User: The target is FlhD, a flagellar transcriptional regulator from Paraburkholderia, and the binder is an antibody Fv.

Target sequence: MSNDEDLLDEISDWNRTYLRLAQRLILEDRRNGTSIFGFSDEMTTLIGELTPSQIDALATSVELVCQLHTGPASIFASILH

Starting Fv: VH: QVQLQESGAEVMKPGASVKISCKATGYTFTRYFMEWVKQRPGHGLEWIGEIFPLLSLTYYNEKFKGKATFTADTSSNTAYMQLSSLTSEDSAVYYCARMPPRNDYWGQGTTLTVSS VL: DIELTQSPATLSVTPGDSVSLSCRASQSILDELHWYQQKSHESPRLLIKYTNQLQSGIPSRFSGSGSGTDFTLSINSVETEDFGMYFCQQDLTMPYTFGGGTKLEIK

This is the structural model for those sequences.
């Protein structure tokens, strides 16, 4: 349906922004992979090495590629209280 | 519909500064990188750099460091590019854009003329 | 910086002709090459992304090919609305760079 296609386009745009932002911040300072995104060291390296076409291919999957970063519990605790 | 509306043409003297605006509508301004591009006859298109408005993260082509400064106002969904210490080499059309990979959107261009 | 060299600088054709525009990179850019059209007094418009992926709404007479350093934009049976400037652009490595352009004009 057209609403389902719009949703998939929104997911793709979200995935693309997430991956591009992550890559930009990781290339500035590798520690951002862990501190901002919660990535393992291996994932941080992989994201930093993606080409634009690889980012686009990952972004056009039918799933969200981002995950909530549940780092210091205080972030979620302060929101929920 | 996505639309990028740039500020109007400018005529400036050498040594001055100018601020070009790019107002975004039809999408969530803070969720996308915005690019700035310079176009001069005979020099083609040059990427100036980009900004991610939510975090005010900026990335500049080294050629334009010290010349261009990007800012964004998330309350008005407007990006800005300031050009400093203008010379005749800065006379060009300047575009803001959301560039590929899925869809591109471009402002209409801002013509800057720097004349002595 | 990655230099993109477009040739020819000008291409004069009659509507109905088929043409090819060249873009050569100073080093490999894999498939990270995009083609834009710019008509007189208009902003650029994306035609083809990643060498050969035609954008939605762009006529099928446009196609792209190549890899590495040598890329081609092909227009099969040029129509009158196709005259204008064509630019290639790479985004593999910052700074992003454009070719100098090819002007497609009526003979």
């Amino acid at each position: 349906m057209s609403n389902d296609e719009d949703l998939l386009d929104e997911i793709s745009d979200w995935n693309r922004t997430y991956l591009r932002l992550a890559q930009r911040l990781i290339l500035e300072d590798r520690r951002n992979g862990t501190s901002i995104f919660g990535f393992s060291d291996e994932m941080t390296t992989l994201i930093g090495e993606l080409t634009p076409s690889q980012i686009d291919a990952l972004a056009t999957s039918v799933e969200l590629v981002c995950q909530l970063h549940t780092g210091p519990a205080s972030i979620f605790a302060s929101i929920l209280h | 519909q996505v639309q990028l509306q740039e500020s109007g043409a400018e005529v400036m003297k050498p040594g001055a500064s100018v601020k070009i605006s790019c107002k975004a509508t039809g999408y969530t301004f803070t969720r996308y990188f915005m690019e700035w591009v310079k176009q001069r006859p005979g020099h083609g298109l040059e990427w100036i750099g980009e900004i991610f408005p939510l975090l005010s993260l900026t990335y500049y082509n080294e050629k334009f460091k010290g010349k261009a400064t990007f800012t964004a106002d998330t309350s008005s969904n407007t990006a800005y590019m300031q050009l400093s210490s203008l010379t005749s080499e800065d006379s060009a059309v300047y575009y803001c854009a959301r560039m590929p990979p899925r869809n591109d959107y471009w402002g209409q261009g801002t013509t800057l003329t720097v004349s002595s | 910086d990655i230099e993109l060299t477009q040739s020819p600088a000008t291409l004069s054709v009659t509507p109905g002709d088929s043409v090819s525009l060249s873009c050569r990179a100073s080093q490999s850019i894999l498939d990270e090459l995009h083609w834009y059209q710019q008509k007189s007094h208009e902003s650029p418009r994306l035609l083809i992304k990643y060498t050969n992926q035609l954008q939605s709404g762009i006529p099928s007479r446009f196609s792209g090919s190549g890899s590495g350093t040598d890329f081609t934009l092909s227009i099969n049976s040029v129509e009158t609305e196709d005259f204008g400037m064509y630019f290639c652009q790479q985004d593999l490595t910052m700074p992003y760079t454009f070719g100098g352009g090819t002007k497609l004009e009526i003979k």

Where does the Fv sit?

Reply: It covers a mostly helical site. The heavy chain (HC) lies along target Asp13 to Glu28, where charged Arg16, Arg20 and Arg24 mix with hydrophobic Trp14, Leu21 and Leu25. The light chain (LC) mainly meets target Thr51, Pro52, Ser53 and Asp56. Numbering is sequential along each chain. All structures here are computed, and the binding effects are estimates that no experiment has tested.

User: Taking the starting design as the incumbent, the best so far, what does LC Y50R do?

Reply: Predicted affinity decreases sharply. LC Tyr50 rests against target Pro52, Ser53 and Asp56 and hydrogen-bonds to the Pro52 backbone. With arginine, the model finds no reliable pose. In these surroundings, a flexible cation apparently cannot stand in for the ring.

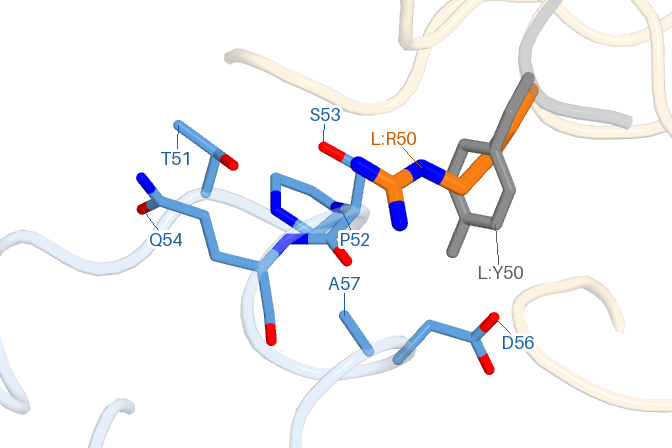
LC Y50R overlaid on the earlier pose, with the old side chain gray, the new one orange and target residues, including Pro52, Ser53 and Asp56, blue. Here and below, any dashes link polar atoms that lie close in one sampled model; the discussion ignores those that don't recur across predictions.

User: What about HC Y32L/F33M/P100L?

Reply: This variant is predicted to be damaging. HC Tyr32 hydrogen-bonds to target Asp13, HC Phe33 lies against target Arg20, Leu21 and Arg24, and HC Pro100 only grazes Arg20. The variant cannot be placed with confidence. Losing both aromatic rings is a plausible cause, though the replacements are not separated here.

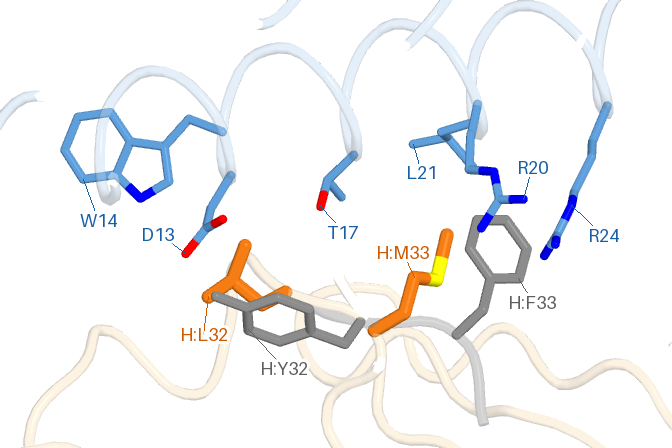
HC Y32L/F33M beside target Asp13, Arg20, Leu21 and Arg24.

User: And HC Y59K/P101L with LC L92Y?

Reply: It is much less likely to bind, by the model. In the incumbent, HC Tyr59 touches target Arg24 and hydrogen-bonds to Glu28, HC Pro101 meets target Arg16 and Asp56, and LC Leu92 touches target Thr51. Altering these separate regions together leaves no dependable pose, and no single replacement can be blamed.

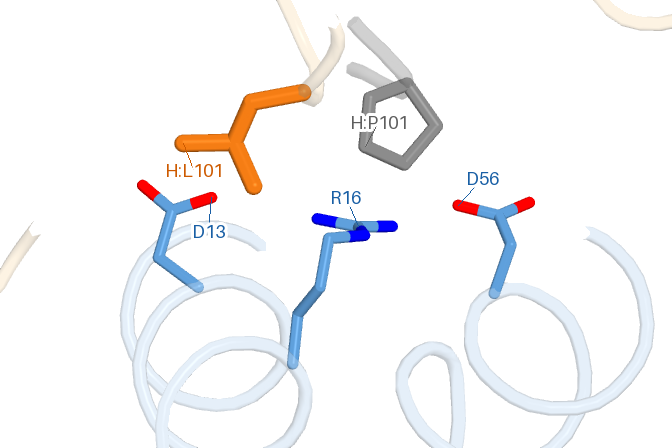
HC P101L near target Asp13, Arg16 and Asp56.

User: How does LC M94L fare?

Reply: Predicted binding is improved, and this variant becomes the incumbent. LC Met94 hardly reaches target Arg24, whereas leucine settles against it. LC Tyr96 also gains a hydrogen bond to target Arg20. Arginine has a hydrocarbon stem beneath its charged tip, which a branched, less flexible side chain may cover more steadily.

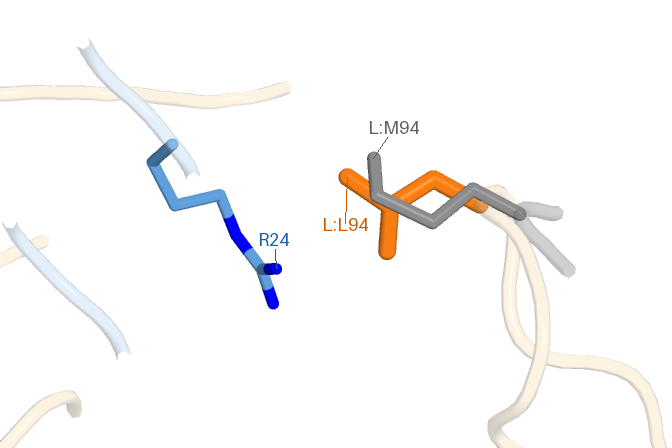
LC M94L beside target Arg24.

User: What happens with HC Y32F/F33R/P101E?

Reply: Predicted affinity decreases greatly. HC position 32 loses the hydroxyl available to target Asp13, HC position 33 brings a positive charge where a ring covered target Arg20 and Leu21, and HC position 101 puts an acid near target Arg16 and Asp56. Repulsion from Arg20 or Asp56 is conceivable, but there is no trustworthy pose to check.

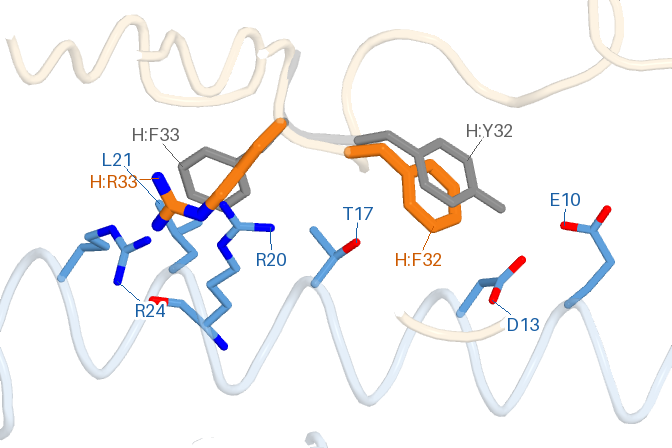
HC Y32F/F33R overlaid on the earlier pose, near target Asp13, Arg20 and Leu21.

User: And LC E32D/T93R/L94M?

Reply: The combination is predicted to be severely damaging, and its placement is uncertain. LC Glu32 hydrogen-bonds to target Thr51 and Ser53, and the shorter aspartate may not reach them. LC Thr93 has no steady contact to lose, while restoring LC Met94 gives up the leucine against target Arg24.

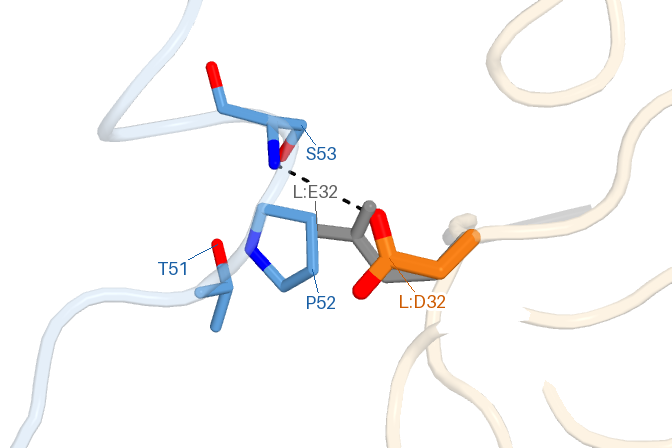
LC E32D beside target Thr51, Pro52 and Ser53.

User: What does HC F33Y/Y59F do?

Reply: Predicted binding is greatly reduced. One ring gains a hydroxyl and the other loses one, and no convincing pose remains. HC Phe59 cannot keep the hydrogen bond to target Glu28, while HC Tyr33 may crowd target Arg20 and Leu21 or bury a polar group there. Either could matter.

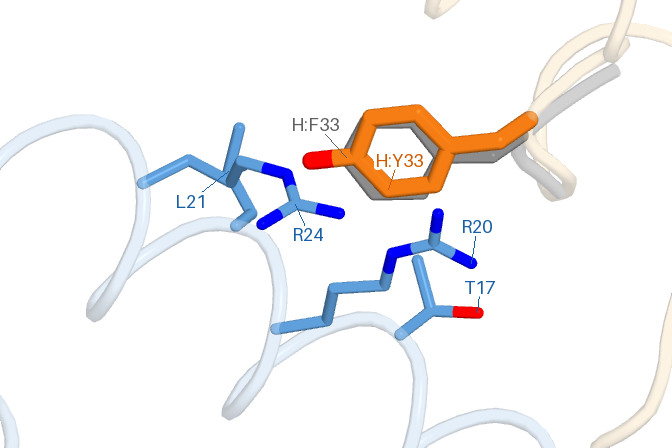
HC F33Y among target Thr17, Arg20, Leu21 and Arg24.

User: How about HC R102K with LC E32D?

Reply: By the model, this pair is far less likely to bind. The incumbent's HC Arg102 forms salt bridges with target Asp9 and Asp13, although it lies near the like charge of Arg16. LC Glu32 bonds to target Thr51 and Serine's neighbouring position, Ser53. Both replacements preserve charge, yet the pose becomes unreliable, suggesting that reach or hydrogen-bond geometry matters at one or both positions.

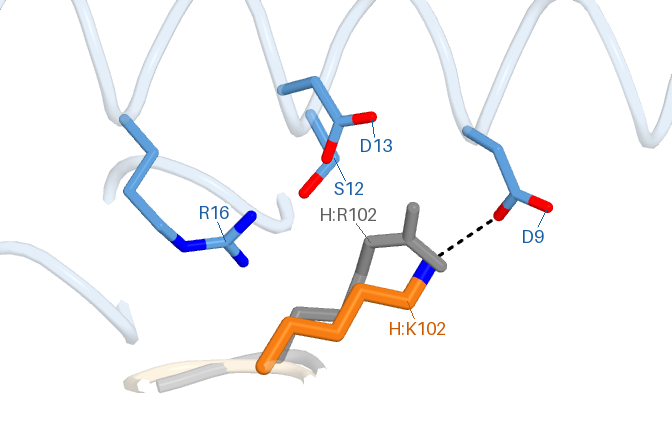
HC R102K near target Asp9, Asp13 and Arg16.

User: What about HC P101Y/R102H with LC Y50R?

Reply: Predicted affinity increases, and all three replacements enter the incumbent. Where proline met target Arg16 and Asp56, HC Tyr101 lies against Asp13 and Arg16 and hydrogen-bonds to Thr17. HC His102 still touches target Asp9 and trades the salt bridges for side-chain and backbone hydrogen bonds to Asp13, removing a positive charge from beside Arg16. LC Arg50 stays against target Pro52 and Ser53, losing the backbone bond but forming a salt bridge with Asp56.

Elsewhere, the HC Met99 backbone gains a bond to target Arg20, HC Tyr32 and LC Tyr96 lose theirs to target Asp13 and Arg20 respectively, and LC Lys49 comes near the like-charged target Arg16. Since LC Y50R alone is predicted to be very damaging, its effect seems to depend on context, perhaps on the reshaped HC loop leaving Asp56 accessible.

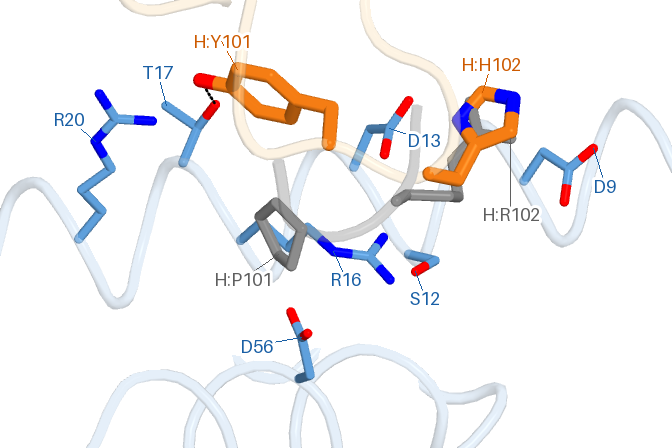
HC P101Y/R102H with target Asp9, Asp13, Arg16 and Thr17.

User: And HC F33P?

Reply: It is predicted to be highly damaging. The ring covering target Arg20 and Leu21 disappears, and the model cannot settle on a pose. This single replacement points to HC Phe33 as important, although proline could also distort the loop's backbone.

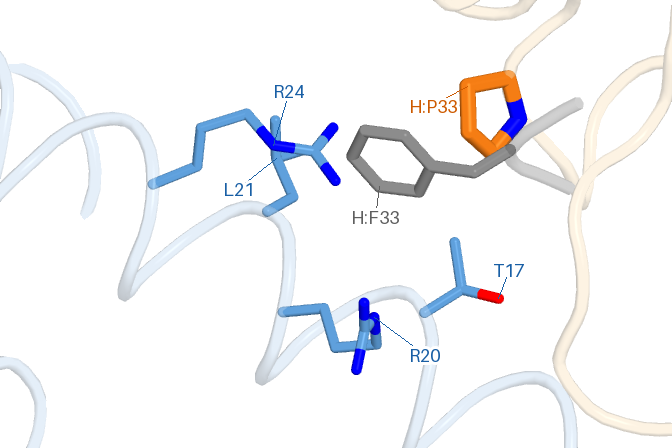
HC F33P near target Arg20 and Leu21.

User: What does HC Y101W do?

Reply: Predicted binding is reduced. Tryptophan keeps contact with target Arg16 but loses Asp13 and the hydrogen bond to Thr17. Neighbouring HC His102 loses its contact with target Asp9 and its backbone bond to Asp13, and HC Met99 its bond to target Arg20. Hydrogen bonds gained by HC Tyr32, LC Arg50 and LC Tyr96 apparently do not compensate. The larger ring probably fits this stretch of helix less well.

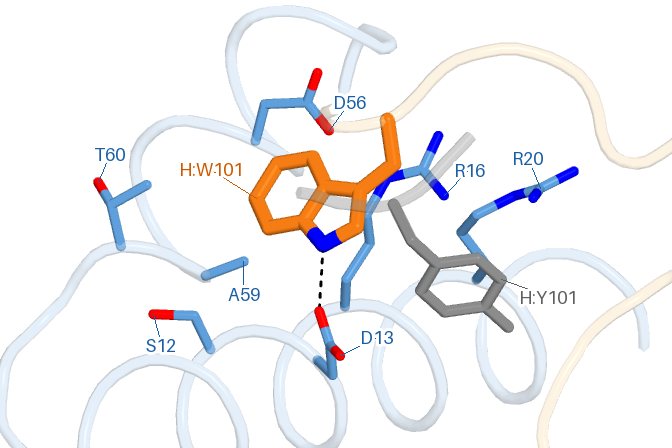
HC Y101W among target Asp13, Arg16, Arg20 and Asp56.

User: How does HC Y32P fare?

Reply: Predicted affinity decreases steeply, with no credible pose. In the incumbent, HC Tyr32 leans on target Asp13 even without a hydrogen bond. Proline removes that ring and restricts the backbone, which might also displace the adjacent HC Phe33.

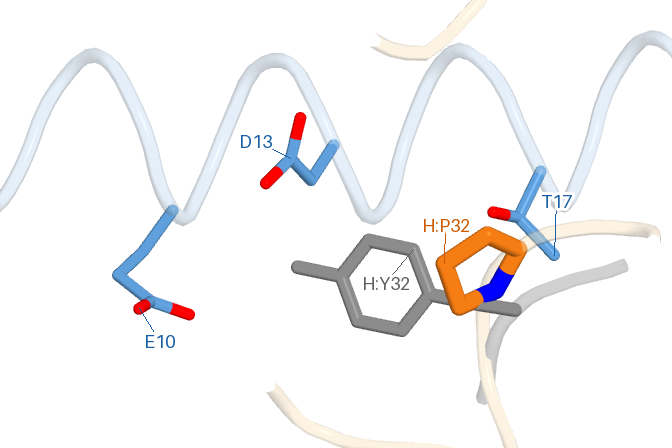
HC Y32P near target Glu10, Asp13 and Thr17.

User: And HC P100L?

Reply: This replacement is predicted to be advantageous and is carried forward. Like proline, leucine only brushes target Arg16 and Arg20. However, HC Tyr101 now also presses against target Thr17 and Arg20, while Arg20 loses its salt bridge to HC Glu50 and its bond to HC Met99. The benefit looks indirect: releasing proline's constraint may let the tyrosine seat better. It also suggests that the earlier HC Y32L/F33M/P100L variant suffers from its other replacements, though the background differs.

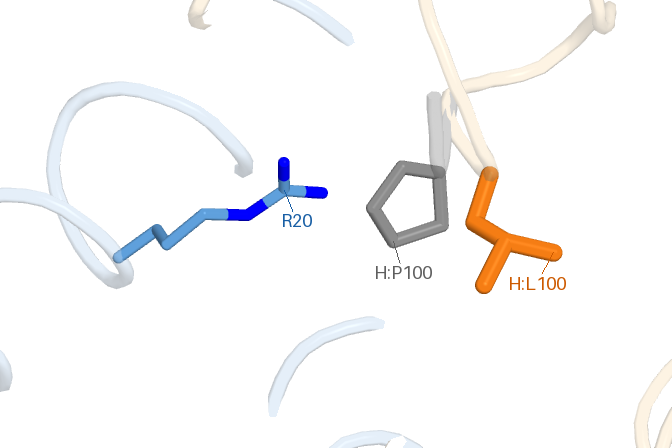
HC P100L beside target Arg20.

User: What about HC L57Y/Y59T with LC R50Q?

Reply: Predicted binding is essentially unchanged, so the incumbent stays. HC Leu57 touches only target Leu25, while tyrosine there adds Arg24 and Glu28, with a hydrogen bond to the latter. It thus appears to take over from HC Tyr59, whose threonine substitute scarcely reaches Arg24. LC Gln50 retains target Ser53 but loses Pro52 and the Asp56 salt bridge. Gains and losses may cancel.

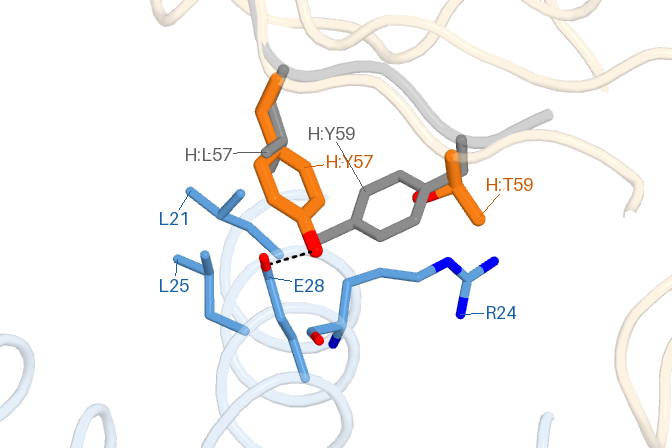
HC L57Y/Y59T with target Arg24, Leu25 and Glu28.

User: What happens with LC E32Y?

Reply: The variant is much less likely to bind, by the model. LC Glu32 fits against target Pro52 and Ser53 and hydrogen-bonds to both the side chain and backbone of Ser53. A bulky ring probably cannot reproduce that carboxylate arrangement, though the variant's pose is too uncertain to tell.

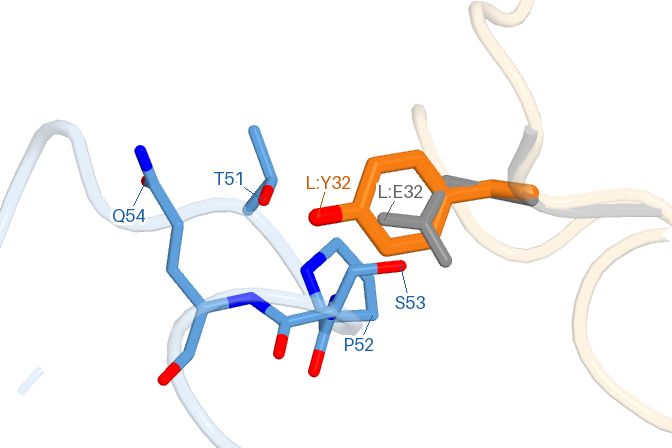
LC E32Y overlaid on the earlier pose, near target Thr51, Pro52 and Ser53.

User: And HC Y101P?

Reply: Predicted binding is strongly reduced. HC Tyr101 spans target Asp13, Arg16, Thr17 and Arg20, whereas the restored proline touches only Arg16. HC His102 again loses target Asp9 and its backbone bond to Asp13. Target Arg20 regains HC Glu50 and LC Tyr96 as partners, evidently without making up the difference. Together with the tryptophan result, this suggests that tyrosine both fits the helix and positions its neighbour.

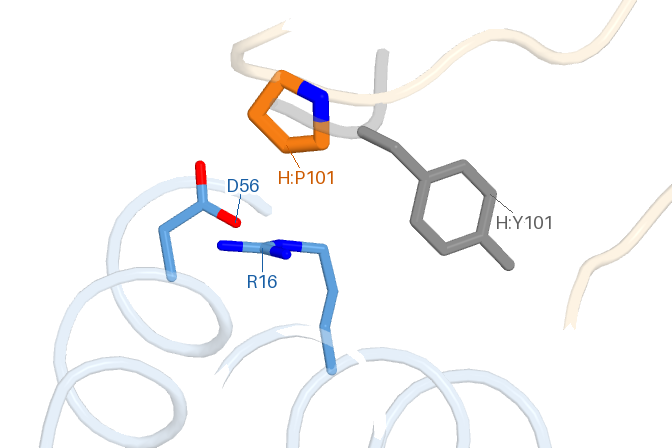
HC Y101P near target Arg16 and Asp56, with the old binder overlaid on the new pose.

User: How about LC E32P/L92Y?

Reply: Predicted affinity decreases. LC Pro32 loses glutamate's hydrogen bonds and only skims target Ser53. LC Tyr92 gives up leucine's contact with target Thr51 for a faint one with Pro52, and LC Arg50 shifts its packing from target Pro52 to Asp56. Although HC Glu50 regains its salt bridge to target Arg20, the looser LC fit probably outweighs it.

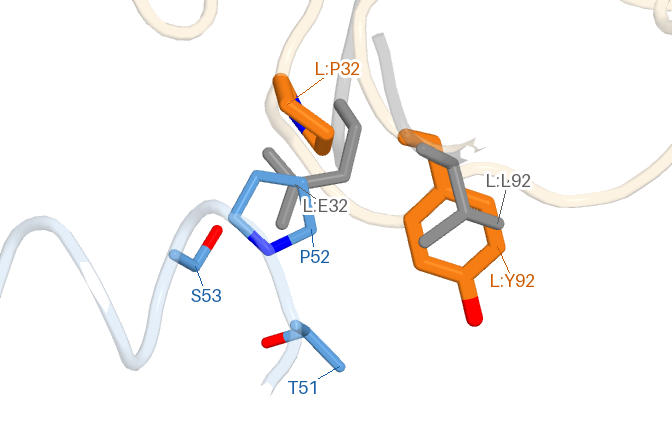
LC E32P/L92Y beside target Thr51, Pro52 and Ser53.

User: What does LC D31E/T93R do?

Reply: The pair is predicted to be advantageous and joins the incumbent. LC Glu31 keeps aspartate's hydrogen bond to target Ser53 and, being longer, also rests against it. LC position 93 has no steady target contact as either threonine or arginine. The visible change is at position 31, but neither replacement is tested alone, so the credit stays unassigned.

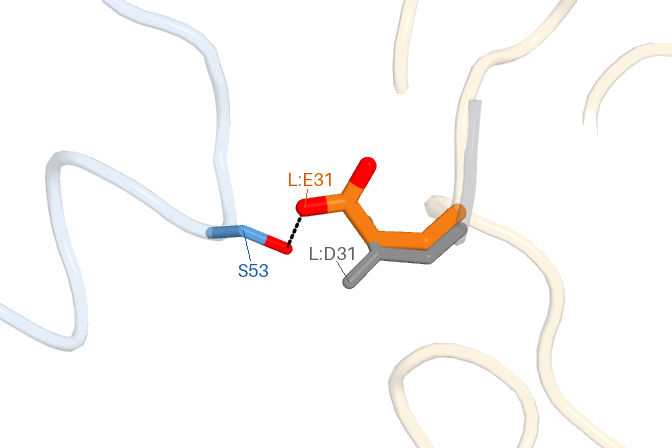
LC D31E beside target Ser53.

User: Which design is best overall?

Reply: The current incumbent, carrying HC P100L/P101Y/R102H and LC D31E/Y50R/T93R/M94L. Its predicted binding is greatly improved over the start, and its interface is modelled with confidence.

Final Fv: VH: QVQLQESGAEVMKPGASVKISCKATGYTFTRYFMEWVKQRPGHGLEWIGEIFPLLSLTYYNEKFKGKATFTADTSSNTAYMQLSSLTSEDSAVYYCARMLYHNDYWGQGTTLTVSS VL: DIELTQSPATLSVTPGDSVSLSCRASQSILEELHWYQQKSHESPRLLIKRTNQLQSGIPSRFSGSGSGTDFTLSINSVETEDFGMYFCQQDLRLPYTFGGGTKLEIK

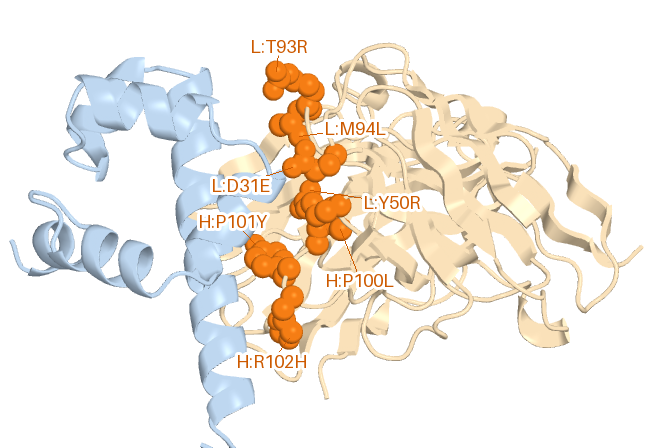
The final complex, with the target pale blue, the binder pale orange and side chains that differ from the start as orange spheres.

User: What does this target want from a binder?

Reply: Along the helix, the predictions favor aromatic rings supported by polar partners. Tyrosine is preferred to tryptophan or proline at HC 101, where it covers target Asp13 to Arg20 and bonds to Thr17, flanked by HC Leu100 and His102. Target Asp13 is also held by HC Tyr32 and Arg98. HC Phe33, Phe52, Leu55 and Leu57 cover the hydrophobic patch at target Leu21 and Leu25.

Target Arg20 and Arg24 pair with the acids HC Glu35 and Glu50, with LC Leu94 against Arg24. Target Glu28 takes a tyrosine hydroxyl from HC 59, or apparently from HC 57.

Around target Thr51 to Ser53, the predictions favor glutamate at LC 32, accompanied by LC Glu31 and Leu92. LC Arg50 can pair with target Asp56, but appears favorable only alongside the remodelled HC loop.

They disfavor proline at HC 32 or 33, tyrosine at LC 32, and combinations that shorten LC Glu32 or replace HC Phe33. Preserving charge or aromatic character alone does not ensure that predicted binding survives.